User: The target is a DUF2283 domain-containing protein from Methanobacteriaceae: MTITNSIEWEYDINGDSMFINEMEPYEYKESIEITDDIILDLDVNNKVVALEILDVSEVFGIEKKYIEQYLESIEADIITTDKLISIKALFTFSLDDESVPKVLDETTENDMGLLIPKTHLTTPAYAK

The starting nanobody, numbered sequentially along its chain, is: EVQLVESGGGLVQAGGSLRLSCVASGINVGNHYIAWYRQPPGNERDWVATIRRSKTKYADSVKGRFTVSRDNAKNTLYLQMNSLEPEDTATYYCWDLRSKIWGQGTLVTVSS

Predicted starting complex, target first:
Amino acid sequence: MTITNSIEWEYDINGDSMFINEMEPYEYKESIEITDDIILDLDVNNKVVALEILDVSEVFGIEKKYIEQYLESIEADIITTDKLISIKALFTFSLDDESVPKVLDETTENDMGLLIPKTHLTTPAYAK
Amino acid sequence: EVQLVESGGGLVQAGGSLRLSCVASGINVGNHYIAWYRQPPGNERDWVATIRRSKTKYADSVKGRFTVSRDNAKNTLYLQMNSLEPEDTATYYCWDLRSKIWGQGTLVTVSS
């Protein structure tokens, strides 16, 4: 069963870092590094409640001011098996009146054997 | 409640060094994206440096002179500032991305 969470995001242009979190309150427990630049936050029930991206302009190949001004929507799927934790995320930017997709598709080992529900994160529909 | 408290500011001669501290409560500095910012007199806040886990980043104006570090046991972030210039004069703040909380700041004055 897939848990679907509405998210909000904030981009710190000066540090080039983005924090993407569940809109409803949650109790943070721990973080998992998928890569050096991509971190998931888990709540006390092992639900994915946030995604943090470092070096965002380098990750997407987009100038920082465009990230700040033109990011329209975020959708992310987090899928966990006994052996792997995967994230596939779609960031959609509106650049020069075109929708420009940028994809994150990263996988790491599930060394701890965490039982993380399959999760879909999405910005609210009215936001785009 | 999240609180960030900066200290270590003061008056220093150009070329000198200072170490600033940011003591956190309500969060764990080892697991949070925390940044140093500074606000020169009469100007906007400028980013200085960030740390998240083992990754650090610096503004070009401070690279090679400033170093961010942390002590997880003391829940404290440090900013080591070397080769200080008068342009480094500012109130220095730490900021936590997740909670969006700012510290109250510590004043650094660099005289020529």

Reply: All structures and outcomes here are computed predictions about the interface, not measurements.

User: What does R98K in the binder's CDR3 do?

Reply: It is predicted to boost binding greatly, and this candidate becomes the incumbent, the design that further swaps build on. The starting nanobody cannot be placed reliably, whereas Lys98 rests against target Phe19 and forms salt bridges with target Asp41 and Glu52. Positive charge suits these carboxylates, but arginine is also positive, so charge alone cannot explain the gain.

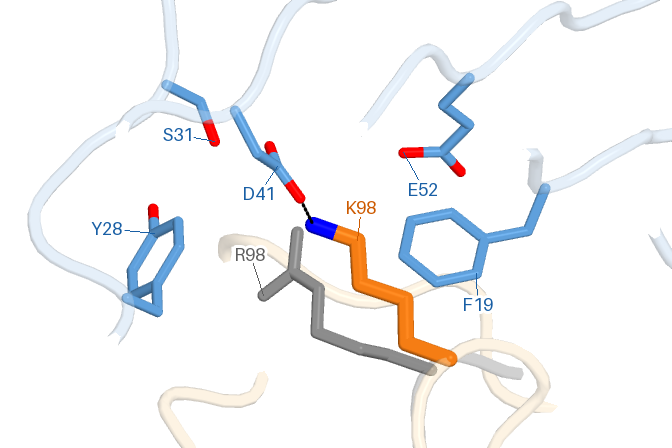
R98K near target Phe19, Asp41 and Glu52, with the old side chain gray, the new one orange and target residues blue. Dashes in these pictures mark polar contacts in a single prediction; a bond that most other predictions lack is treated as absent in the text.

User: What about Y33E in CDR1?

Reply: Computed binding goes up, and the swap is kept. Tyr33 lay against target Asp12, Gly15 and Ser17, hydrogen-bonding to Asp12 and the Gly15 backbone. Binder Glu33 hydrogen-bonds to Ser17 instead, but sits near the like charges of target Asp12 and Glu52. Binder Thr50 gains contact with Gly15, while Lys98 loses its bridge to Glu52. These mixed changes do not clearly explain the improvement.

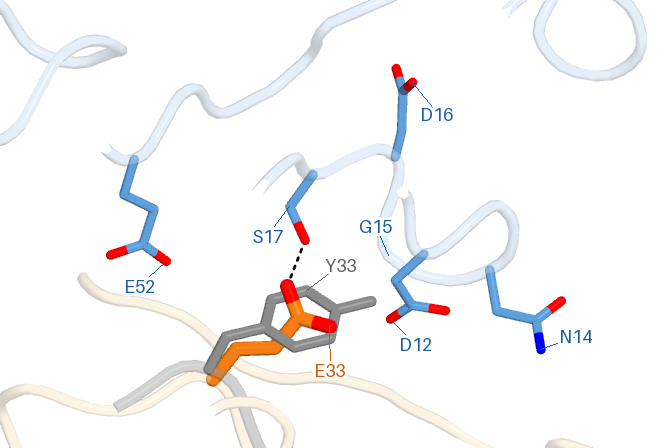
Y33E beside target Asp12, Gly15, Ser17 and Glu52.

User: And E33M at the same position?

Reply: The modelled interaction gets much weaker. Methionine trades the Ser17 hydrogen bond for packing against target Ser17, Met18 and Phe19. The nanobody shifts, and its Asn31 loses a hydrogen bond to target Tyr28. Relieving charge repulsion apparently does not compensate for this rearrangement.

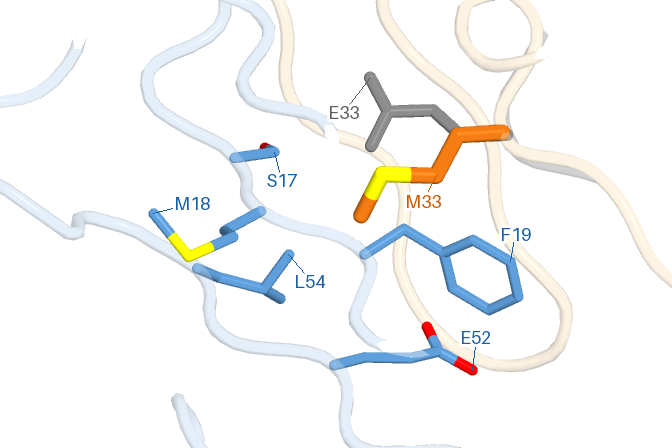
E33M near target Ser17, Met18 and Phe19, with the old binder overlaid on the new pose.

User: How does E33K fare?

Reply: It is predicted to be severely damaging, leaving no reliable placement. Lysine might seem a match for the nearby target acids, but the site may need glutamate's ability to accept a hydrogen bond from Ser17. The binder keeps Glu33.

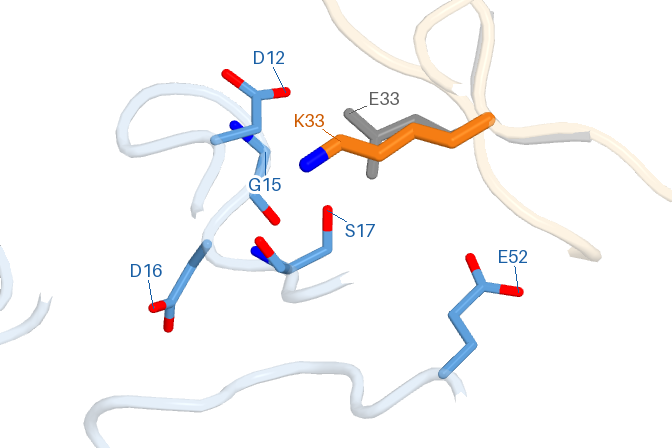
E33K overlaid on the earlier pose, near target Asp12, Ser17 and Glu52.

User: What happens with L97Q in CDR3?

Reply: This candidate outperforms in silico and becomes the incumbent. Like leucine, glutamine lies against target Asp12, where a polar amide is plausibly a better neighbor than a hydrocarbon. Binder Arg53 also gains contact with target Leu54, although binder Asn31 and Tyr37 lose their hydrogen bonds to target Tyr28 and Asn14.

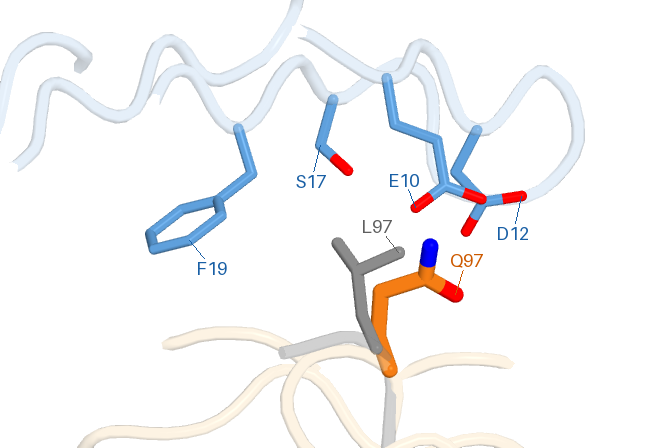
L97Q beside target Glu10 and Asp12.

User: What about R53L in CDR2?

Reply: Computed binding goes down sharply. Arg53 formed a salt bridge with target Glu33 and hydrogen-bonded to the backbone of target Thr35 and Asp36. Leucine touches target Glu33 and Ile39 but cannot replace those polar links, which probably explains the drop.

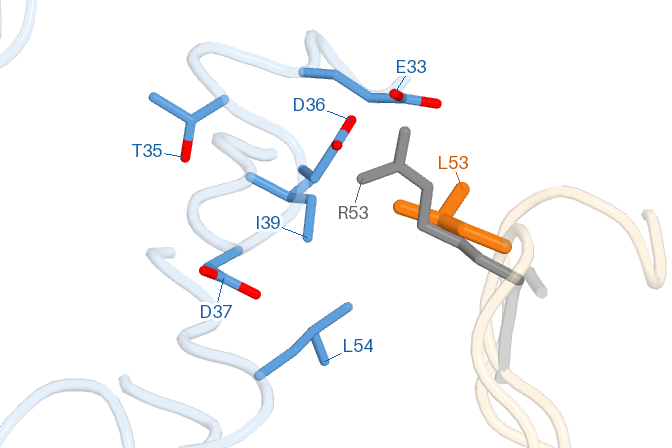
R53L among target Glu33, Thr35, Asp36 and Ile39.

User: And K57H, also in CDR2?

Reply: It is predicted to be tolerated, with about the same binding, so the incumbent stays. Both side chains sit against target Gly15. Histidine gives up lysine's salt bridge to target Asp55 and gains a hydrogen bond to the Gly15 backbone, apparently an even trade.

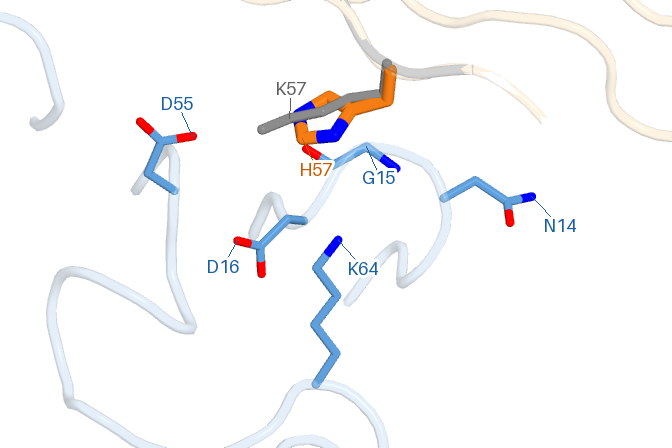
K57H beside target Gly15 and Asp55.

User: What does R52S + R53K + K55R + K57A do?

Reply: The combination is predicted to diminish binding greatly, and no dependable pose emerges. In the incumbent, these CDR2 residues form salt bridges with target acids: Arg52 with Glu52, Arg53 with Glu33, Lys55 with Asp37 and Asp55, and Lys57 with Asp55. Reducing the loop's positive charge may be responsible, but no swap can be singled out.

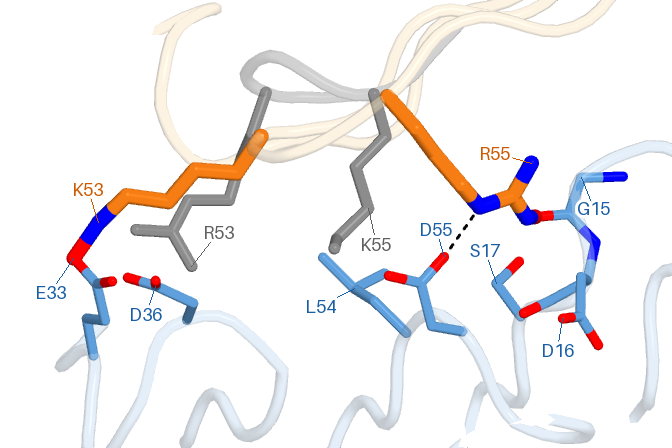
R53K + K55R near target Glu33, Asp36, Leu54 and Asp55.

User: What does R53L + S54R + K57H + K98R do?

Reply: The modelled interaction gets stronger, and all four swaps carry forward. Ser54 had no stable contact, whereas Arg54 forms salt bridges with target Glu33 and Asp36. Leu53 rests against target Glu33 and Ile39, His57 hydrogen-bonds to target Asp55 and the Gly15 backbone, and Arg98 retains lysine's contacts with target Phe19 and Asp41. Binder Asn31 and Tyr37 regain their hydrogen bonds.

Arg54 may take over the polar role of Arg53, making leucine acceptable here although it was damaging alone. No candidate isolates S54R, however, so the credit belongs to the set.

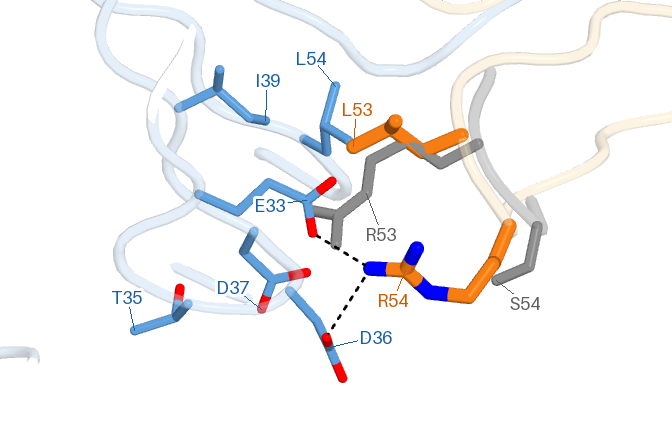
R53L + S54R near target Glu33, Asp36 and Ile39.

User: How does Q97Y fare?

Reply: It underperforms in silico by a wide margin. Tyrosine keeps the contact with target Asp12 and adds a hydrogen bond to it, while binder Tyr37 loses its bond to target Asn14. The bulky ring may disturb the surrounding fit, though the contacts hardly explain so large a drop.

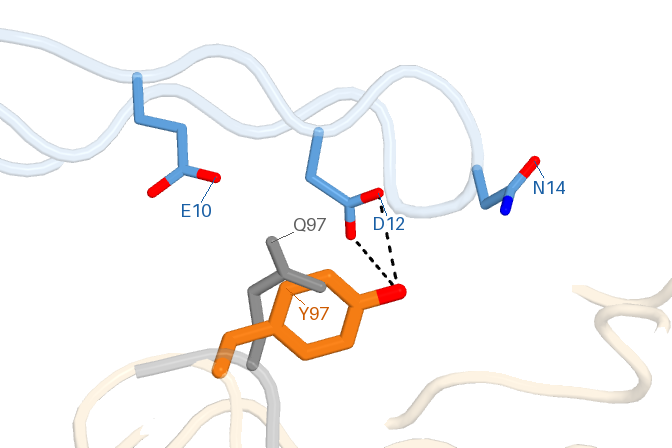
Q97Y beside target Glu10, Asp12 and Asn14.

User: What about T50E + R52L + L53K + R98I?

Reply: Computed binding falls steeply, and the nanobody has no convincing placement. The swaps remove the arginines that paired with target Glu52 and Asp41, and put charges where Thr50 touched target Gly15 and Leu53 touched target Ile39. Any of these could contribute.

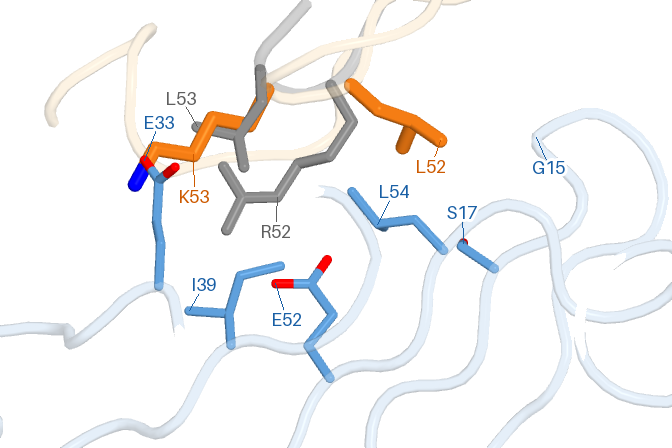
R52L + L53K overlaid on the earlier pose, near target Glu33, Ile39, Glu52 and Leu54.

User: And E33D + L53G + R98G + K100T?

Reply: This set is predicted to be highly damaging, with the pose left uncertain. Binder Arg98 and Lys100 had formed salt bridges with target Asp41 and Glu10. Both charges disappear, the glycines remove side chains that lay against target Ile39 and Phe19, and aspartate has less reach toward target Ser17. Their effects cannot be separated.

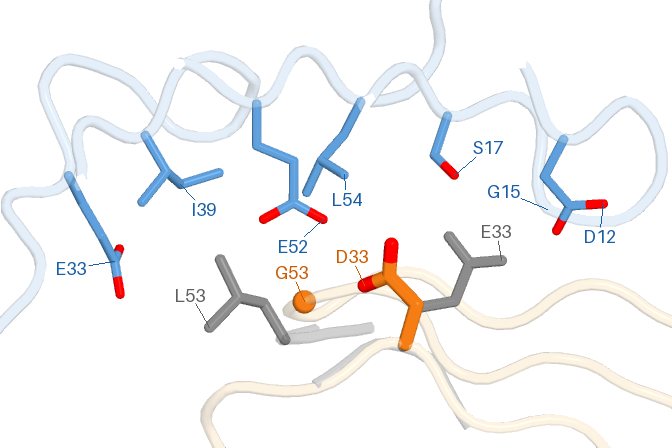
E33D + L53G overlaid on the earlier pose, near target Asp12, Ser17, Glu33 and Ile39.

User: What happens with K55Y in CDR2?

Reply: The modelled interaction gets far weaker, with no trustworthy pose. Lys55 paired with target Asp37 and Asp55 while lying against target Leu54. A neutral aromatic ring cannot form those salt bridges, a likely reason for the loss.

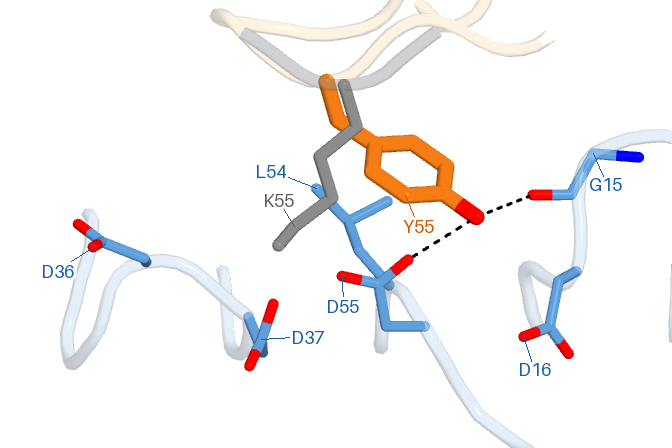
K55Y near target Asp37, Leu54 and Asp55.

User: And K55H?

Reply: It too is predicted to diminish binding greatly. Histidine preserves the packing and hydrogen-bonds to target Asp37, Asp55 and the Asp36 backbone, but it is mostly uncharged at neutral pH. Together with the tyrosine result, this suggests that the site needs positive charge, which hydrogen bonds do not replace.

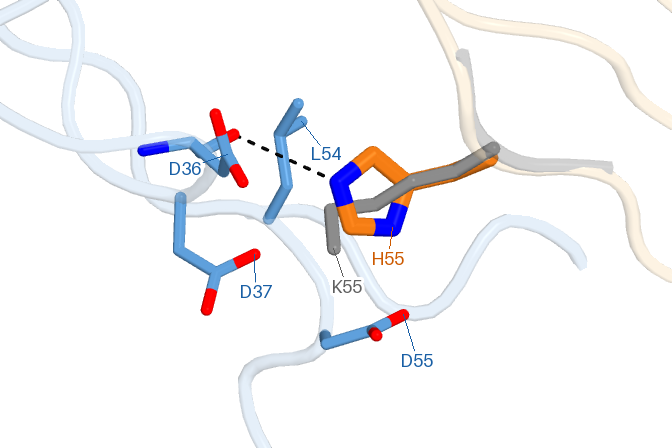
K55H among target Asp36, Asp37, Leu54 and Asp55.

User: What does R52H do?

Reply: Computed binding goes down, so the binder keeps Arg52. Histidine still touches target Leu54, but the salt bridge to target Glu52 becomes a hydrogen bond, and binder Leu53 moves its contact from target Glu33 to Leu54. Again, a charged partner seems preferable for a target carboxylate.

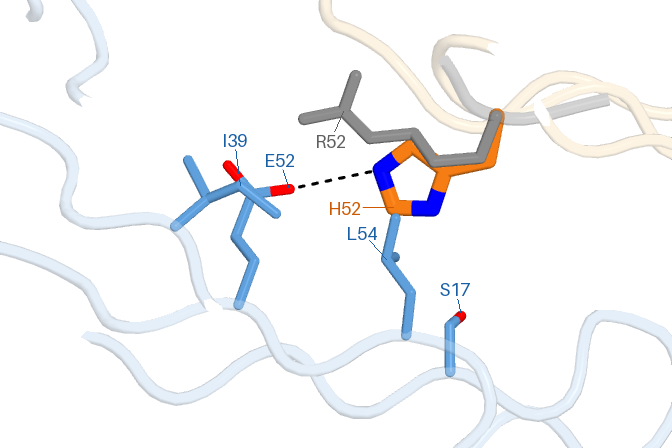
R52H beside target Glu52 and Leu54.

User: How does H57Y fare?

Reply: It heavily underperforms the incumbent in silico. Tyrosine still touches target Gly15 and hydrogen-bonds to target Asp55, but loses the bond to the Gly15 backbone. Lysine did about as well as histidine without that bond, though it had a salt bridge. Tyrosine may suffer from offering neither, or from its bulk.

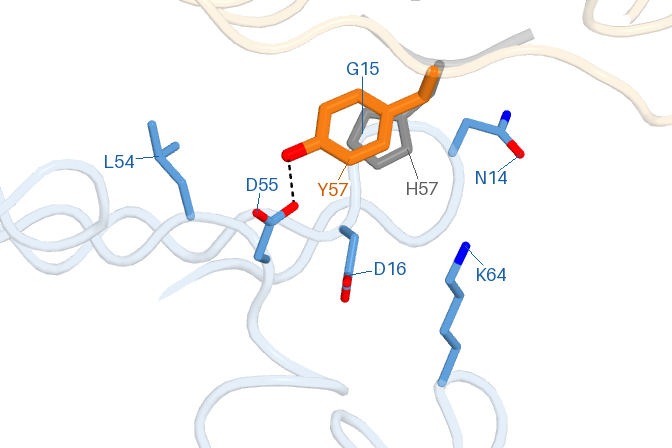
H57Y beside target Gly15 and Asp55.

User: Which design is best overall, and what does this target want from a binder?

Reply: The incumbent, carrying Y33E + R53L + S54R + K57H + L97Q, far outperforms the start in silico. Position 98 is back to arginine.

Its sequence is: EVQLVESGGGLVQAGGSLRLSCVASGINVGNHEIAWYRQPPGNERDWVATIRLRKTHYADSVKGRFTVSRDNAKNTLYLQMNSLEPEDTATYYCWDQRSKIWGQGTLVTVSS

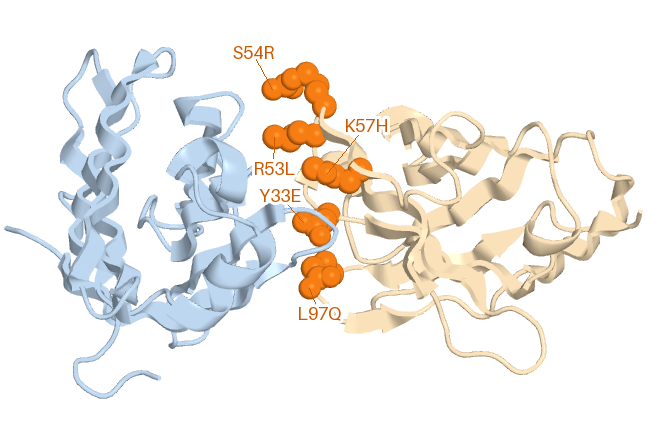
The final complex, with the target pale blue, the binder pale orange and side chains that differ from the start as orange spheres.

The predictions favor positive side chains placed against the target's acids, especially from CDR2. Binder Arg52 pairs with target Glu52, Arg54 with target Glu33 and Asp36, and Lys55 with target Asp37 and Asp55. In CDR3, Lys100 meets target Glu10, while position 98 needs a long positive side chain across target Phe19 and Asp41, lysine or arginine depending on the surrounding sequence.

Around these charges, the models prefer binder Glu33 hydrogen-bonding to target Ser17, Gln97 against target Asp12, and histidine or lysine at 57 beside target Gly15. Binder Leu53 offers hydrophobic contact with target Ile39, but is favored only in the combination that includes Arg54.

The predictions argue against removing the binder's charge at 52 or 55, placing tyrosine at 55, 57 or 97, or putting methionine or lysine at 33. Even on this acidic surface, positive charge is expected to help only where it fits.